# Designing a minibinder for a DUF736 protein

The target is a DUF736 domain-containing protein from Asticcacaulis.

Target sequence: MSIIGTFVKSDSGYTGNVKTVNLNFKVRLSPIENPSKDGPQFRAYSGPAEIGAGWARTAENSREYISLKLDDPSFVAPIYASLFASDDGETYNLLWTRPQAK

Starting binder: SRLLRRYIPGNARQLREMVRVLSKYGLSDAQLRELADNYIDAALAVTAPNLSPAEQREFDRAMRAELERLLEERRNQ

Computed backbone of the complex, before any changes:
Amino acid sequence: MSIIGTFVKSDSGYTGNVKTVNLNFKVRLSPIENPSKDGPQFRAYSGPAEIGAGWARTAENSREYISLKLDDPSFVAPIYASLFASDDGETYNLLWTRPQAK
Amino acid sequence: SRLLRRYIPGNARQLREMVRVLSKYGLSDAQLRELADNYIDAALAVTAPNLSPAEQREFDRAMRAELERLLEERRNQ
């Protein structure tokens, strides 16, 4: 698994980036006011563009994480990644695993 | 099925590493399965252009079977 972005949490959600060799864009995770029971708790934006959604989860050890799906017409395929708190507790790492097609 | 003999072990290795890394985050089997299912869907999406429909179904089946073996191993440790 690789870290493809870093985020910080605030009162209004999460802000951070996706930074890879060919991707470099800012992401804002904004809370959804009245989420449906099985729907996402966050919408993901880059500037004015809605590029995805996030599902808030609580692990068995009470650790919170976000399952994130990002998609845009410029992507070859949707990006599925997970947002976990780093060891310092101040930042969150966006974790991703590369599929093998070779 | 020469492509399946390459794609299945390669993605099974990635899935095993994913389960190993994520196991430190205190996830339930259901939560691990959810994240792993997303990976399997992504892996099918990138391999599918090279696979027949029957091969796609076999890839999907084989990957989900590997995931269940990994979760079983985790529970027994």

All structures and effects on binding described here are computed rather than measured.

## Round 1

Q: Binder Leu35, in helix 2, rests against target Tyr65. What does L35W do?

A: It is predicted to impair binding. Trp35 touches target Met1 instead of Tyr65, and binder Val46 loses target Pro99, although binder Met18 gains target Thr97. The bulky ring may fit poorly in leucine's place.

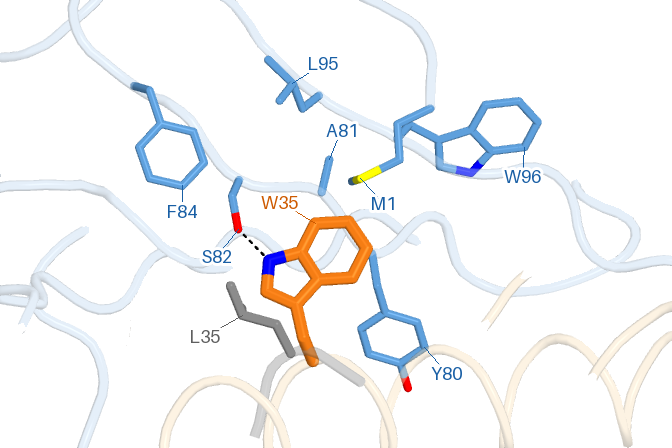
L35W near target Met1, Tyr80 and Phe84, with the old side chain gray, the new one orange and target residues blue. The close-ups each come from a single predicted structure, whose polar contacts are dashed; some don't hold up in repeat predictions, and the text doesn't count them.

## Round 2

Q: Binder Ala45, in helix 2, has no steady contact with the target. How does A45R fare?

A: It is a better predicted binder and becomes the incumbent, the best design so far. Arg45 lies against target Ala77 and Pro78, while binder Leu35 loses target Tyr65. The longer side chain probably reaches a loop that alanine cannot.

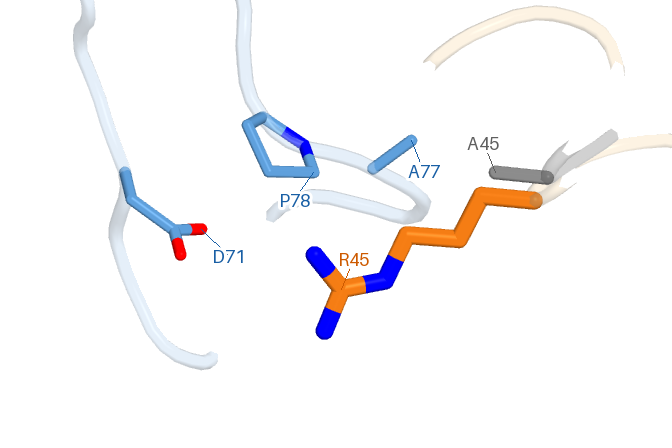
A45R with target Asp71, Ala77 and Pro78.

## Round 3

Q: In binder helix 1, Asn11 packs against target Gln100 and hydrogen-bonds to its backbone, while Val21 touches target Met1. What follows from N11G+V21M?

A: The variant ranks far worse, with no reliable bound arrangement. Glycine removes a hydrogen-bonding side chain and may loosen the helix, but either substitution could be responsible.

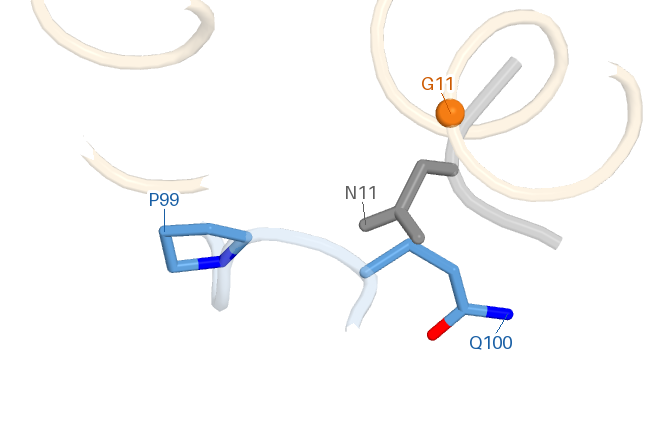
N11G with target Pro99 and Gln100.

## Round 4

Q: Binder Arg6, in helix 1, leans on target Lys102. Does R6K matter?

A: It is expected to reduce affinity sharply, despite keeping the positive charge. Lys6 still touches target Lys102, so the contacts do not explain the drop.

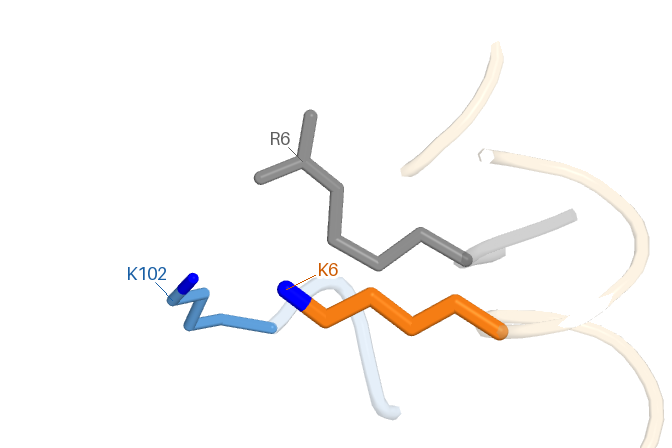
R6K with target Lys102.

## Round 5

Q: Binder Glu17, in helix 1, grazes target Met1. Binder Gln31, in helix 2, hydrogen-bonds to the target's Thr58 backbone and packs against its Tyr65. What about E17L+Q31F?

A: The predicted effect is strongly negative, and the binder's placement becomes uncertain. Phenylalanine cannot supply glutamine's hydrogen bond, a plausible cost, though Leu17 may also contribute.

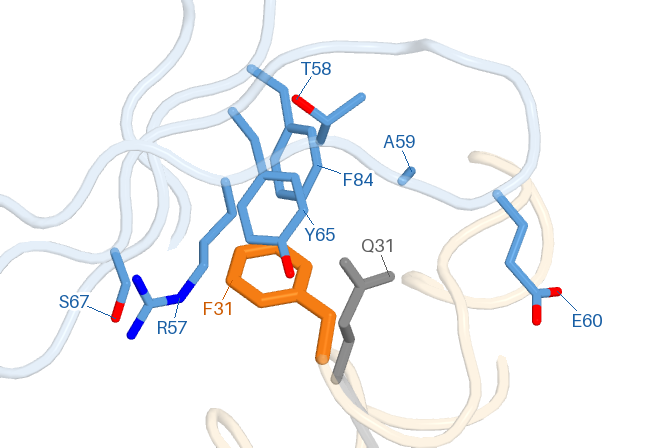
Q31F overlaid on the earlier pose, with target Thr58, Ala59 and Tyr65.

## Round 6

Q: Binder Leu27, in the loop between helices 1 and 2, contacts target Tyr65 and Phe84. Binder Ala43, in helix 2, just brushes target Pro99. How does L27V+A43I compare?

A: It is a much poorer predicted binder, without a dependable pose. Valine may be too short to span both aromatic rings, or isoleucine may crowd the proline.

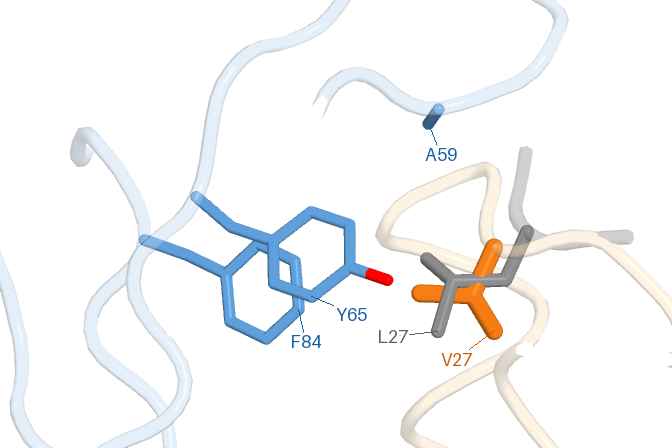
L27V overlaid on the earlier pose, with target Ala59, Tyr65 and Phe84.

## Round 7

Q: Binder Gln14, in helix 1, touches target Thr97 and Gln100 and hydrogen-bonds to the target's Arg98 backbone. What does Q14I bring?

A: It is predicted to impair binding severely. Ile14 keeps both packing contacts, and binder Ala43 gains target Pro99, but the hydrogen bond disappears. This position seems to need a polar tip.

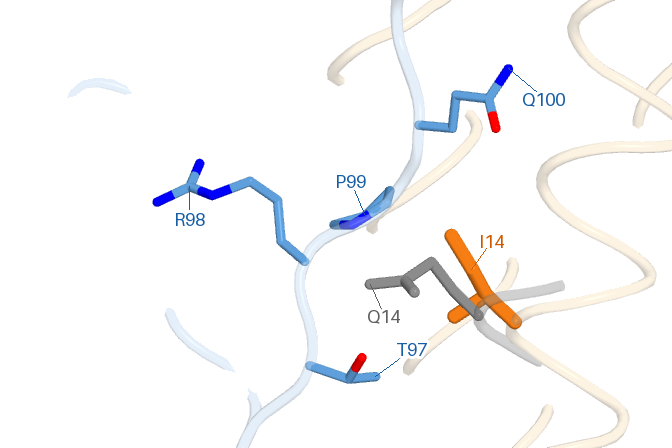
Q14I with target Thr97, Arg98 and Gln100.

## Round 8

Q: Binder Val21 sits against target Met1, and binder Leu27 against target Tyr65 and Phe84. What happens with V21A+L27F?

A: The design ranks far worse, and no trustworthy complex emerges. Alanine may lose packing, or phenylalanine may overfill its space; the paired change cannot tell us which.

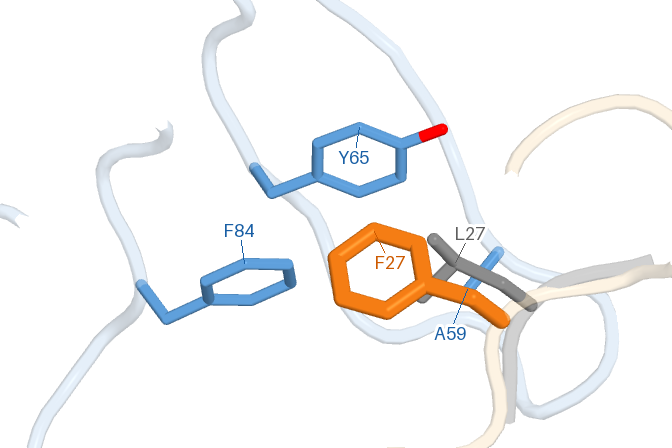
L27F overlaid on the earlier pose, with target Ala59, Tyr65 and Phe84.

## Round 9

Q: Binder Asn11 hydrogen-bonds to the backbone of target Gln100. What is the effect of N11L?

A: It is expected to reduce affinity greatly, and the binding mode is left unresolved. Leucine is close to asparagine in size but nonpolar, which suggests that the hydrogen bond matters.

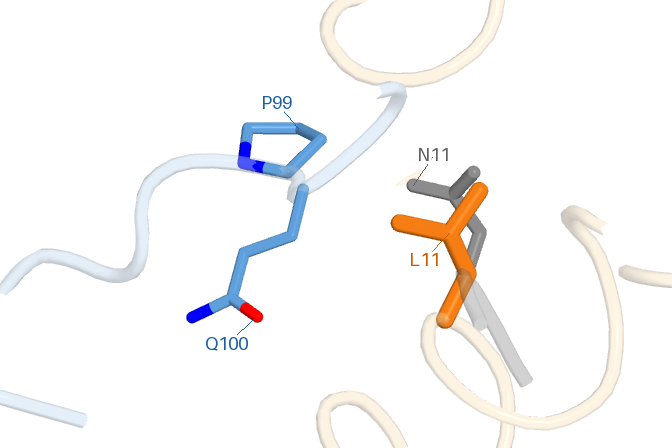
N11L with target Pro99 and Gln100.

## Round 10

Q: Binder Gln14 contacts target Thr97, Arg98 and Gln100, while binder Asp41, in helix 2, has no lasting partner on the target. How does Q14K+D41E do?

A: The pair is predicted to improve binding, and both substitutions join the incumbent. Lys14 gives up target Gln100 but keeps Thr97 and, unlike isoleucine, the bond to the Arg98 backbone. Glu41 packs against target Tyr80 and hydrogen-bonds to it, probably thanks to its extra length. Neither substitution can be credited alone.

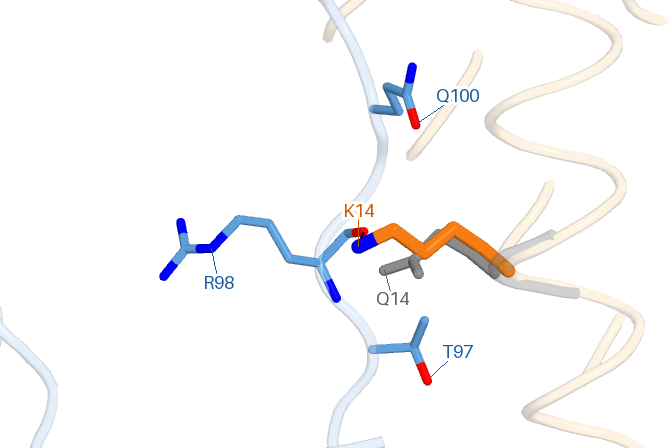
Q14K with target Thr97, Arg98 and Gln100.

## Round 11

Q: Binder Arg13, in helix 1, only skims target Gln100. What comes of R13S?

A: Predicted binding is essentially unchanged, and the incumbent stays. Ser13 makes no steady target contact, while binder Tyr25 gains a backbone hydrogen bond to target Asn61. Position 13 appears peripheral.

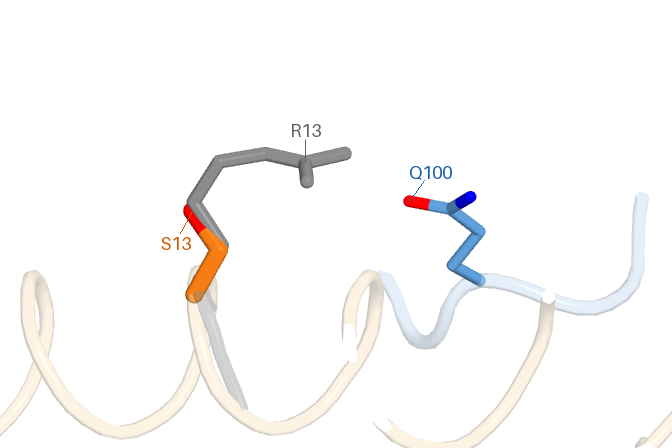
R13S with target Gln100.

## Round 12

Q: Binder Gln31 hydrogen-bonds to the target's Thr58 backbone, and binder Glu41 to target Tyr80. What does Q31D+E41N do?

A: The predicted effect is heavily negative, with no convincing placement on the target. Both replacements are polar but shorter, so either may fall short of its partner.

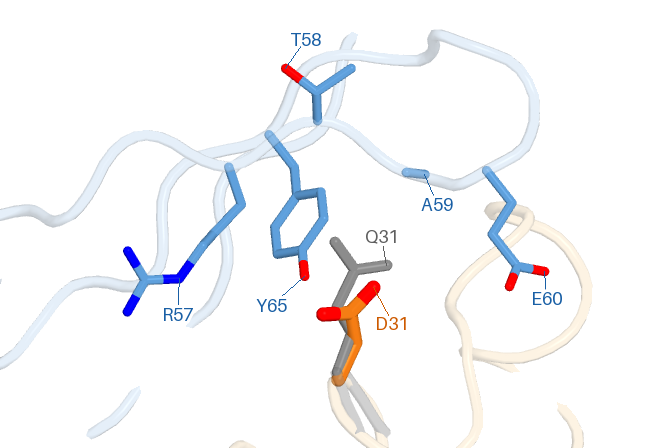
Q31D overlaid on the earlier pose, with target Arg57, Thr58 and Tyr65.

## Round 13

Q: In the incumbent, binder Arg6 touches target Lys102 and hydrogen-bonds to its backbone, while binder Gln31 engages target Thr58 and Tyr65. How does R6W+Q31M fare?

A: It ranks far worse. The binder shifts, with Trp6 against target Gln100 and Lys102, and Met31 against target Ala59, Arg63 and Tyr65. Both hydrogen bonds are gone, as are contacts from binder Lys14, Leu22 and Tyr25 to target Thr97, Met1 and Arg63, respectively. The new packing apparently cannot compensate.

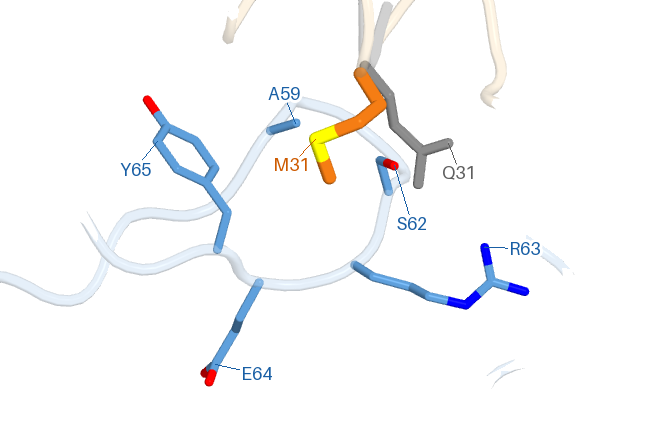
Q31M with the old binder overlaid on the new pose, beside target Ala59, Arg63 and Tyr65.

## Round 14

Q: Binder Asn11 bonds to the target's Gln100 backbone, and binder Asn38, in helix 2, rests on target Tyr80. What about N11D+N38W?

A: This is a far poorer predicted binder. Asp11 retains asparagine's contacts, and Trp38 spreads across target Trp55, Ser67, Leu68, Lys69 and Tyr80. Binder Tyr7 loses a hydrogen bond to the target's Ala101 backbone, but the contacts hardly explain so large a drop.

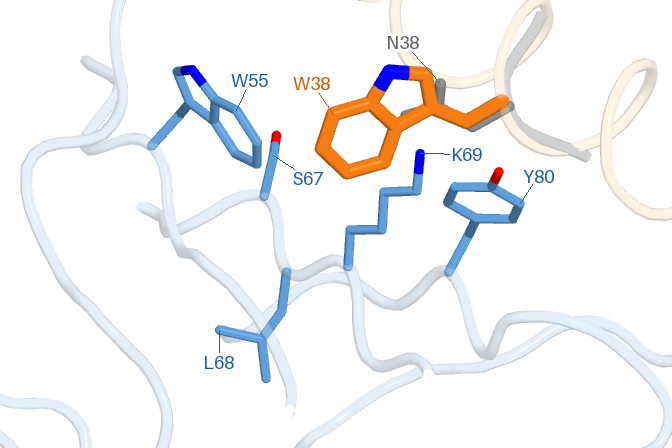
N38W with target Trp55, Ser67, Leu68, Lys69 and Tyr80.

## Round 15

Q: Binder Leu22, in helix 1, packs against target Met1 and Phe84. What does L22Y change?

A: It is expected to enhance affinity and is carried forward. Tyr22 keeps both partners and adds target Ser82. Binder Met18 gains target Thr97, and binder Tyr25 gains backbone hydrogen bonds to target Asn61 and Arg63. The ring probably covers this largely nonpolar patch more fully.

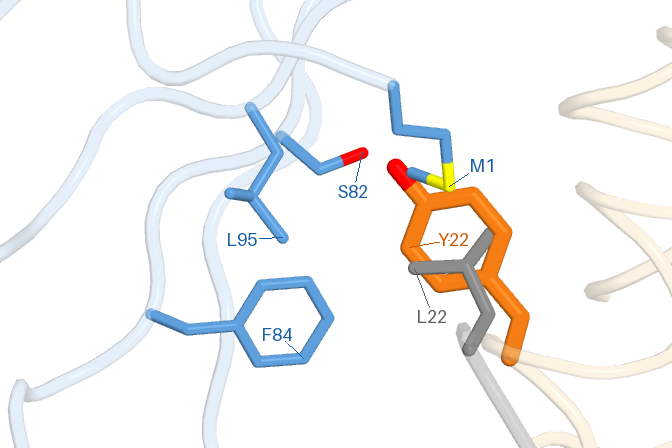
L22Y with target Met1, Ser82, Phe84 and Leu95.

## Round 16

Q: Binder Tyr25, in helix 1, makes backbone hydrogen bonds to target Asn61 and Arg63 and packs against target Arg63, Phe84 and Leu95. Binder Asn38 touches target Tyr80. What follows from Y25Q+N38I?

A: The variant is predicted to impair binding greatly, and its pose is unreliable. Losing the aromatic ring is a plausible cause, though Ile38 may share the responsibility.

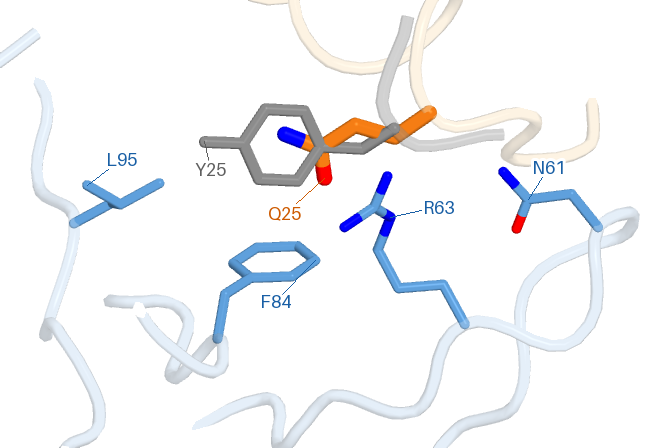
Y25Q overlaid on the earlier pose, with target Asn61, Arg63, Phe84 and Leu95.

## What this target wants

The best design carries Q14K+L22Y+D41E+A45R. It is a far better predicted binder than the start, with a confidently modelled interface.

Final binder: SRLLRRYIPGNARKLREMVRVYSKYGLSDAQLRELADNYIEAALRVTAPNLSPAEQREFDRAMRAELERLLEERRNQ

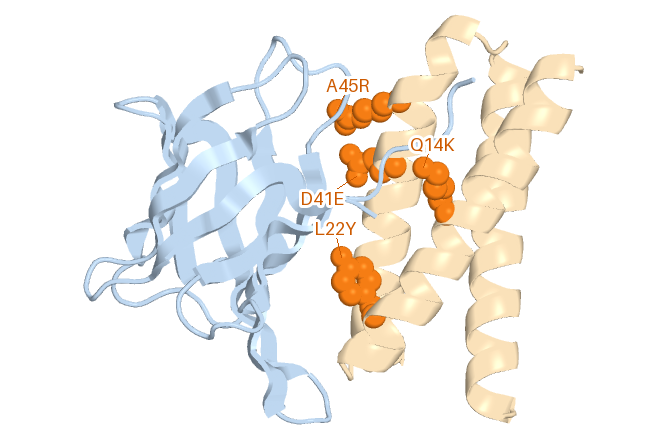
The final complex, with the target pale blue, the binder pale orange and side chains that differ from the start as orange spheres.

The predictions favor a nonpolar and aromatic center, with binder Met18, Val21, Tyr22, Tyr25 and Leu27 covering target Met1, Tyr65, Phe84 and Leu95. Around it, they favor polar side chains that reach the target's backbone: binder Asn11 to Gln100, Lys14 to Arg98 and Gln31 to Thr58. Arginine is preferred at binder position 6, beside target Lys102. Along helix 2, long side chains suit the modelled interface, with binder Glu34 forming a salt bridge to target Arg57, Glu41 meeting target Tyr80 and Arg45 lying on target Ala77 and Pro78.

The predictions argue against nonpolar residues at binder positions 11 and 14, and against tryptophan at 35. Changes at 21, 25, 27, 31 and 38 also fare poorly, but only in pairs, so the case for preserving each is less certain.